The target is a HEAT repeat domain-containing protein from a Thorarchaeota archaeon.

Target sequence: MVDELLREIKSEDQQVVLNAIDRLGILPDSDATSALTACLKDPRYMVRLFAAVQLGERKDPSAIPSLIESLHDSSLFVRQTAAGALENIGGPKALAAVKKAEAEGLLLDELPDGIILGPV

Starting binder: MREERRESRDEEEANEAVFERLVRKAMRQMEKGYKRKKRPGNQEKFNRFLDSMLEAVEEEFEEA

Predicted starting complex, target first:
């Protein structure tokens, strides 16, 4: 089961990957966290975004280091999602990292009012 | 052709359900964290961010 999902997250078909990410979010297998962490490195921002979401839903603290790296993602959508996931997992390391990213101006809370956000 | 349309519609509905589930989770997690730090005006900025993100991911989902 996880082996099949590990193949699917490598698919060039985004829908296949999203379906795998959806299932990985609820699997009890500890390898599911590792698979989702690998998805945080996908070149497609929507894959990275939803991988971060599912890591937050799993609440597995082992994902915290990888989610912290995602706070520096090139996409504001991914950065903000990673912050939400870290806060959903909780704990002093996760929350401190979100506060640090805010202080560095990486998150929405530090942007001036009225800025138009989004890819285009 | 009617049989193929019915099967394609069923697959489309399943894919849409996955997409909507993932979007709903993303919005819930971001709203929880963002609202803890409320300031005057931040709600409007957050709403525009959510609208922009939703528009972008919906557009990419439809094109995929």
């Amino acid at each position: 089961m996880v082996d099949e999902l590990l193949r699917e997250i490598k698919s060039e078909d985004q829908q296949v990957v999203l379906n795998a990410i959806d299932r990985l979010g609820i699997l009890p297998d500890s390898d599911a966290t590792s698979a989702l962490t690998a998805c945080l490195k996908d070149p497609r921002y929507m894959v990275r975004l939803f991988a971060a979401v599912q890591l937050g839903e799993r609440k597995d603290p082992s994902a915290i280091p990888s989610l912290i790296e995602s706070l520096h993602d090139s996409s504001l959508f991914v950065r903000q999602t990673a912050a939400g996931a870290l806060e959903n997992i909780g704990g002093p390391k996760a929350l401190a990292a979100v506060k640090k990213a805010e202080a560095e101006g990486l998150l929405l809370d530090e942007l001036p009012d009225g800025i138009i956000l989004g890819p285009v | 052709m009617r049989e193929e349309r019915r099967e394609s519609r069923d697959e489309e509905e399943a894919n849409e359900a996955v997409f909507e589930r993932l979007v709903r989770k993303a919005m819930r997690q971001m709203e929880k964290g963002y609202k803890r730090k409320k300031r005057p005006g931040n709600q409007e900025k957050f709403n525009r961010f959510l609208d922009s993100m939703l528009e972008a991911v919906e557009e990419e989902f439809e094109e995929a």

All structures here are predictions, and every effect on binding is computed from them rather than measured.

Trial 1. Binder K45 touches target L108, pairs with D113 and hydrogen-bonds to the L111 backbone, while binder A56 meets target Y45 and F77. What does K45E/A56G do?

Result: Predicted affinity decreases, so the start remains the working design. Neither new residue holds a steady contact, and the binder shifts. Glutamate probably suits the acidic neighborhood poorly, and glycine may loosen the helix.

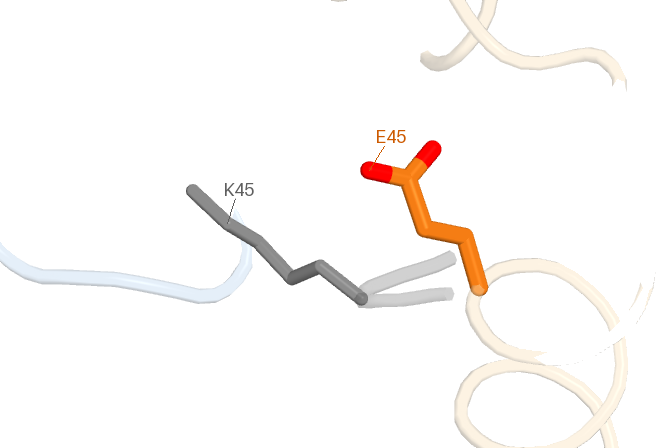
K45E, with the old binder laid onto the new pose, the old side chain gray and the new orange; target residues, blue in close-ups, are too distant to appear. Dashes in these pictures mark polar contacts in a single prediction; some don't hold up in repeat predictions, and the text doesn't count them.

Trial 2. In the binder's first helix, L22 rests against target D22, F50 and Q54, and M30 against target Q80 and T81. How does L22V/M30T fare?

Result: It is predicted to bind worse. Valine touches target F50 and V53, while threonine keeps only Q80. These shorter, beta-branched side chains probably fill the interface less well and are less comfortable in a helix.

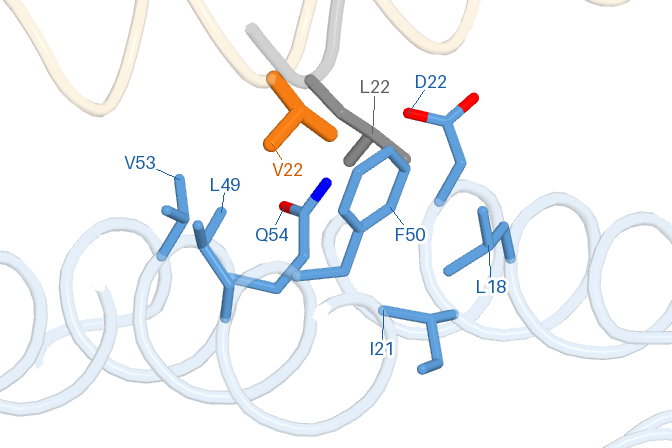
L22V beside target D22, F50, V53 and Q54.

Trial 3. In the binder's second helix, F46 touches target L108, and F49 nestles among target L76, F77, Q80, L108 and L117. What follows from F46L/F49W?

Result: The pair comes out behind in the prediction. Leucine only grazes target L111, and tryptophan retains just F77, suggesting that the larger ring does not fit where phenylalanine does.

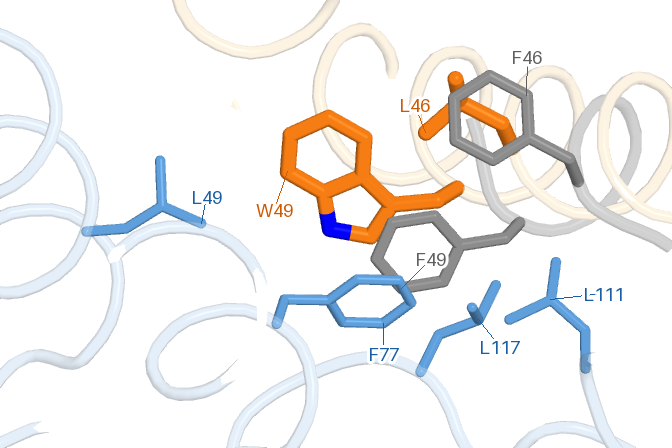
F46L/F49W near target F77, L111 and L117, with the old binder superposed on the new pose.

Trial 4. Binder F46 contacts target L108, binder S52 hydrogen-bonds to the target's L117 backbone, and binder E60 lies against target M46. What about F46Y/S52D/E60I?

Result: Predicted affinity decreases sharply. Aspartate touches target L117 without the hydrogen bond, and the other two new residues make only glancing contact. The binder shifts and loses polar links to target E57, which may account for part of the drop.

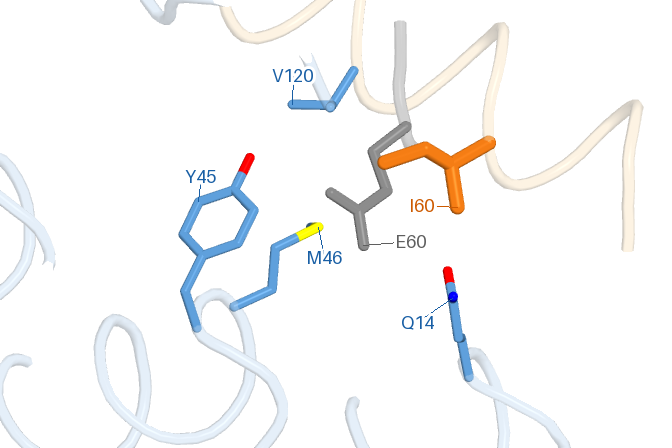
E60I near target Q14, Y45 and M46.

Trial 5. Binder F19 leans on target M46 and F50, and binder A56 on target F77, with a backbone hydrogen bond to Y45. Does F19M/A56G help or hurt?

Result: This variant is predicted to bind worse. Methionine keeps only target F50, glycine has no lasting partner, and the binder moves. Both trials containing A56G fall behind, which casts suspicion on glycine without isolating it.

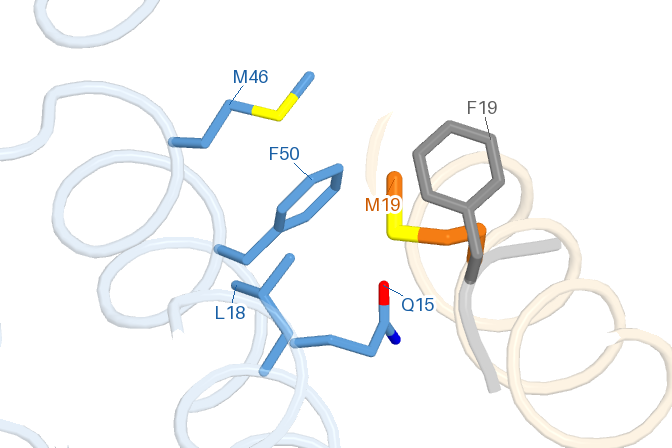
F19M beside target L18, M46 and F50.

Trial 6. Binder S52 bonds to the backbone of target L117, while binder F61 only brushes target Q15 and M46. How does S52V/F61Q compare?

Result: Predicted affinity is about the same, and the working design stays. Valine rests on target L117 and glutamine hydrogen-bonds to target Q15, perhaps offsetting the lost bonds to L117 and Y45.

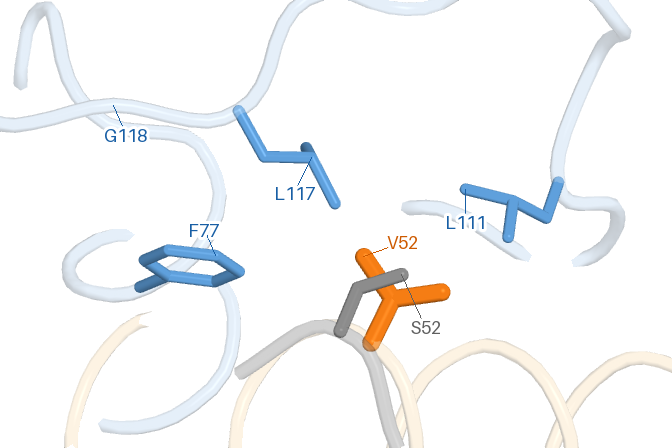
S52V near target F77, L111 and L117.

Trial 7. Binder L22 sits against target D22, F50 and Q54, binder G33 skims target E87, and binder R48 meets target G114 and the I115 backbone. What happens with L22Y/G33Y/R48L?

Result: The design comes out far behind in the prediction. Its placement is too uncertain for contacts to explain why, though crowding by either tyrosine is possible.

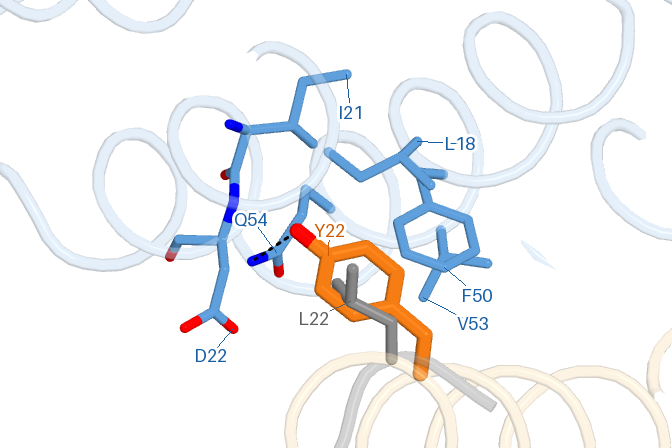
L22Y with target D22, F50, V53 and Q54.

Trial 8. Near the end of the binder's first helix, K37 forms a salt bridge with target E102, and P40 has no steady partner. What does K37Y/P40R do?

Result: Predicted affinity increases, and this becomes the working design. Tyrosine lies against target L108 and D109, while arginine pairs with target E102 and D109. Together they seem to add packing while still meeting this acidic patch with positive charge.

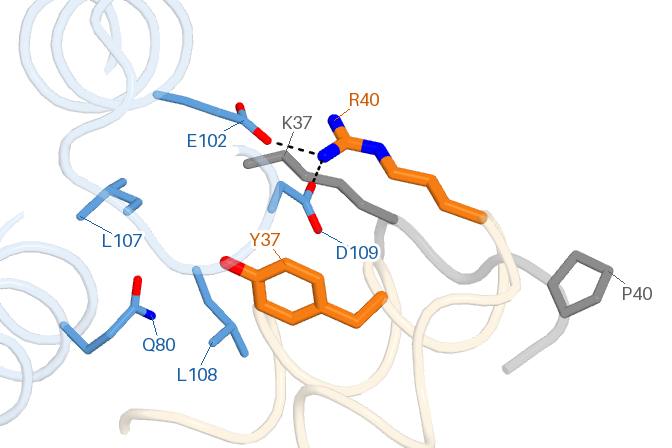
K37Y/P40R near target E102, L108 and D109, with the old binder superposed on the new pose.

Trial 9. Binder N15 touches target Q15 and hydrogen-bonds to N19. Binder Q29 touches target G56 and N88 and bonds to E57 and the V53 backbone. Where does N15Q/Q29Y land?

Result: It comes out roughly level in the prediction and is not kept. Tyrosine reaches target G84 and A85 and hydrogen-bonds to G56, E57 and N88. However, the bond to target N19 and binder R40's salt bridges disappear, so gains and losses may cancel.

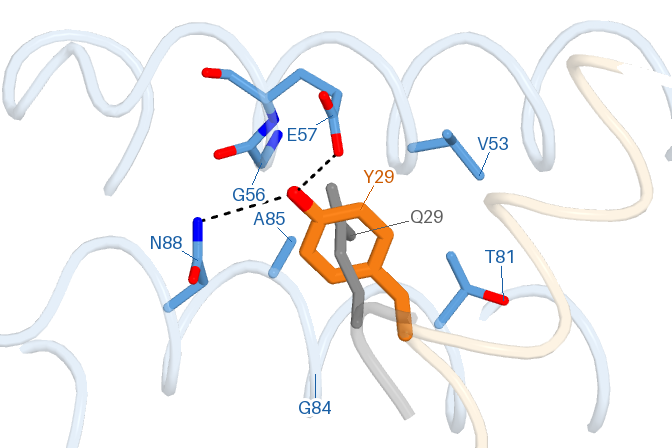
Q29Y among target G56, E57, G84 and N88.

Trial 10. Binder K25 hydrogen-bonds to target Q54 and touches E57, while binder R48 now pairs with target D113. What is the effect of K25E/R48M?

Result: The binder is predicted to bind worse. Glutamate sits near the like-charged target D22, and methionine scarcely reaches target L111. Repulsion and the missing salt bridge are both plausible causes.

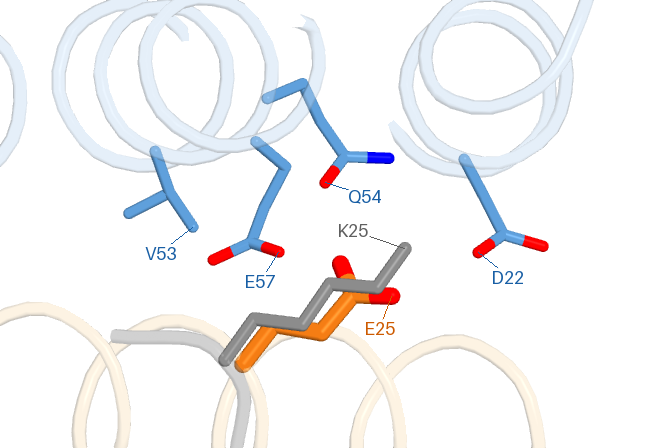
K25E near target D22, Q54 and E57.

Trial 11. Binder Q29 hydrogen-bonds to target V53 and E57, and binder M53 lies on target L49 and F77. How does Q29M/M53H fare?

Result: Predicted affinity decreases greatly. Methionine settles around target G56 and G84 without glutamine's hydrogen bonds, histidine keeps only target F77, and the shifted binder loses its R40 salt bridges. Each site may have received the wrong polarity.

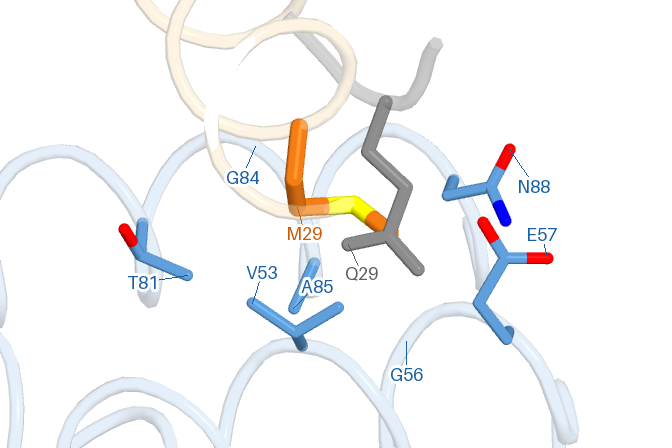
Q29M among target G56, E57, T81 and G84.

Trial 12. Binder R21 pairs with target D22, binder A26 grazes target V53, and binder K45 engages target L108 and the L111 backbone. What comes of R21T/A26V/K45N?

Result: It falls behind in the prediction. Valine gains contact with target L49, F50 and V53, but threonine and asparagine hardly reach the target. The lost polar contacts probably outweigh the added packing.

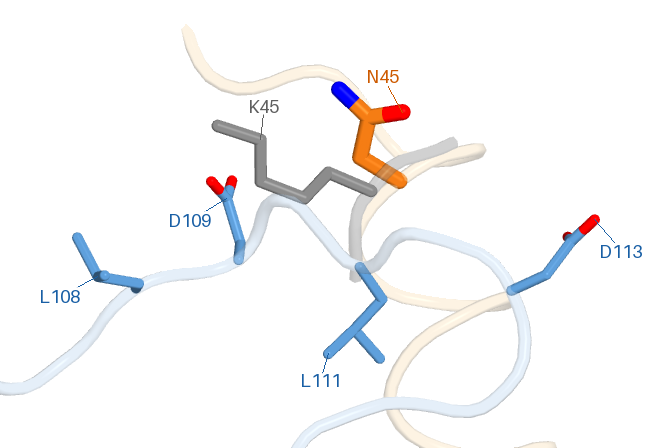
K45N near target L108, D109, L111 and D113.

Trial 13. Binder K25 bonds to target Q54, binder R40 pairs with target E102 and D109, and binder E60 touches target M46. What does K25L/R40H/E60Y do?

Result: It is predicted to bind much worse. Leucine touches target V53 and E57 without bonding to Q54, histidine finds no steady partner, and tyrosine adds a hydrogen bond to target Q14. Removing positive charges that face an acidic surface is a likely cost.

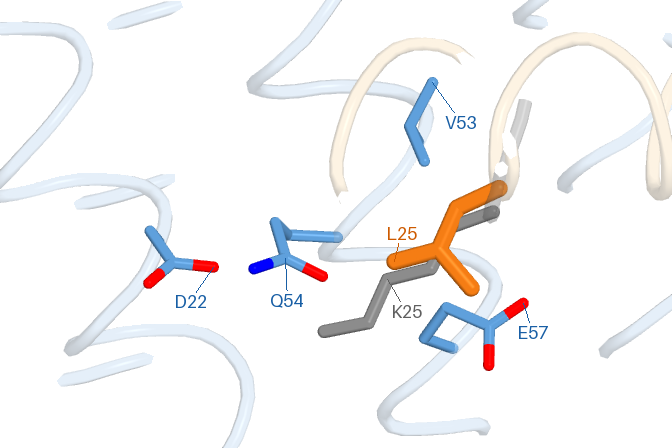
K25L beside target V53, Q54 and E57.

Trial 14. Binder G33 makes only faint contact with target E87, as binder S52 now does with target F77. How does G33R/S52A compare?

Result: It comes out ahead in the prediction, and both changes join the working design. Arginine lies across target A83 and G84, hydrogen-bonds to Q80 and pairs with E87 and E102. Alanine tucks against target F77 and L117. Charge pairing and a small, helix-friendly nonpolar residue may both contribute.

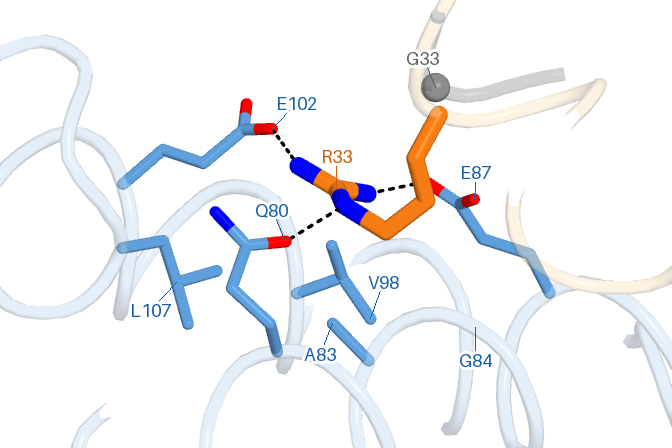
G33R among target Q80, A83, G84, E87 and E102.

Trial 15. Binder L22 contacts target D22, F50 and Q54, and binder A52 contacts target F77 and L117. What follows from L22I/A52P?

Result: Predicted affinity decreases steeply. Isoleucine trades target D22 for V53, proline loses target L117, and binder R33 loses its salt bridge to target E87. Proline probably disturbs the second helix, though isoleucine may share the blame.

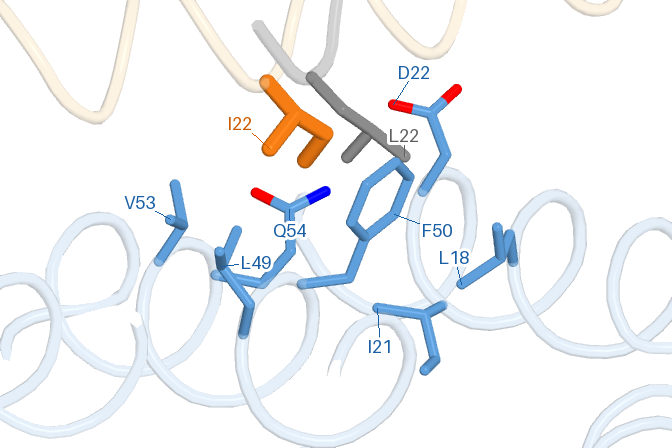
L22I beside target D22, F50, V53 and Q54.

Trial 16. Binder E7, in a loop, has no steady partner, binder K32 skims target E87, and binder V57 touches target M46. What happens with E7Y/K32E/V57L?

Result: The variant is predicted to bind better and becomes the working design. Tyrosine hydrogen-bonds to target D13 and rests on Q15, glutamate makes no lasting contact, and leucine spans target Y45, M46, L49 and F50. Fuller coverage of this hydrophobic patch and the new loop contact could each help.

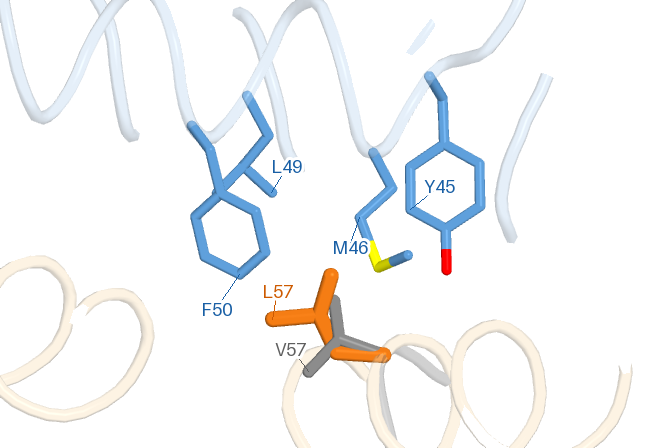
V57L against target Y45, M46, L49 and F50.

The best design overall carries E7Y/K32E/G33R/K37Y/P40R/S52A/V57L. It has a confidently modelled interface and is predicted to bind far better than the start.

Final sequence: MREERRYSRDEEEANEAVFERLVRKAMRQMEERYKRYKRRGNQEKFNRFLDAMLEALEEEFEEA

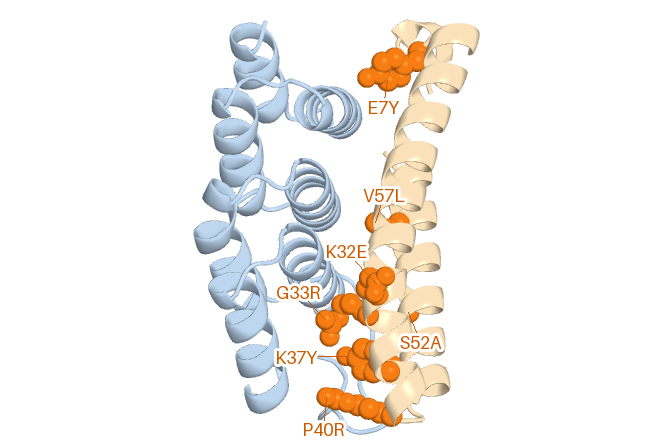
The final complex, with the target pale blue, the binder pale orange and the changed side chains as orange spheres.

The predictions favor a binder that covers the target's hydrophobic surface around M46, L49, F50, F77 and L108 with well-fitted nonpolar side chains: binder F19, L22, F49, M53 and L57, with small alanines at 52 and 56 and an aromatic Y37. They also favor long, positive side chains at binder positions 21, 25, 33, 40 and 45, facing the target's acidic D22, E57, E87, E102, D109 and D113. Binder position 29 appears to suit a hydrogen-bonding residue, and a tyrosine at 7 extends the interface to target D13.

The predictions argue against removing or reversing those positive charges, putting glycine or proline in the second helix, enlarging binder F49, or replacing binder L22 with a beta-branched or bulky residue. Because every trial combines changes, each of these single-position preferences remains an inference.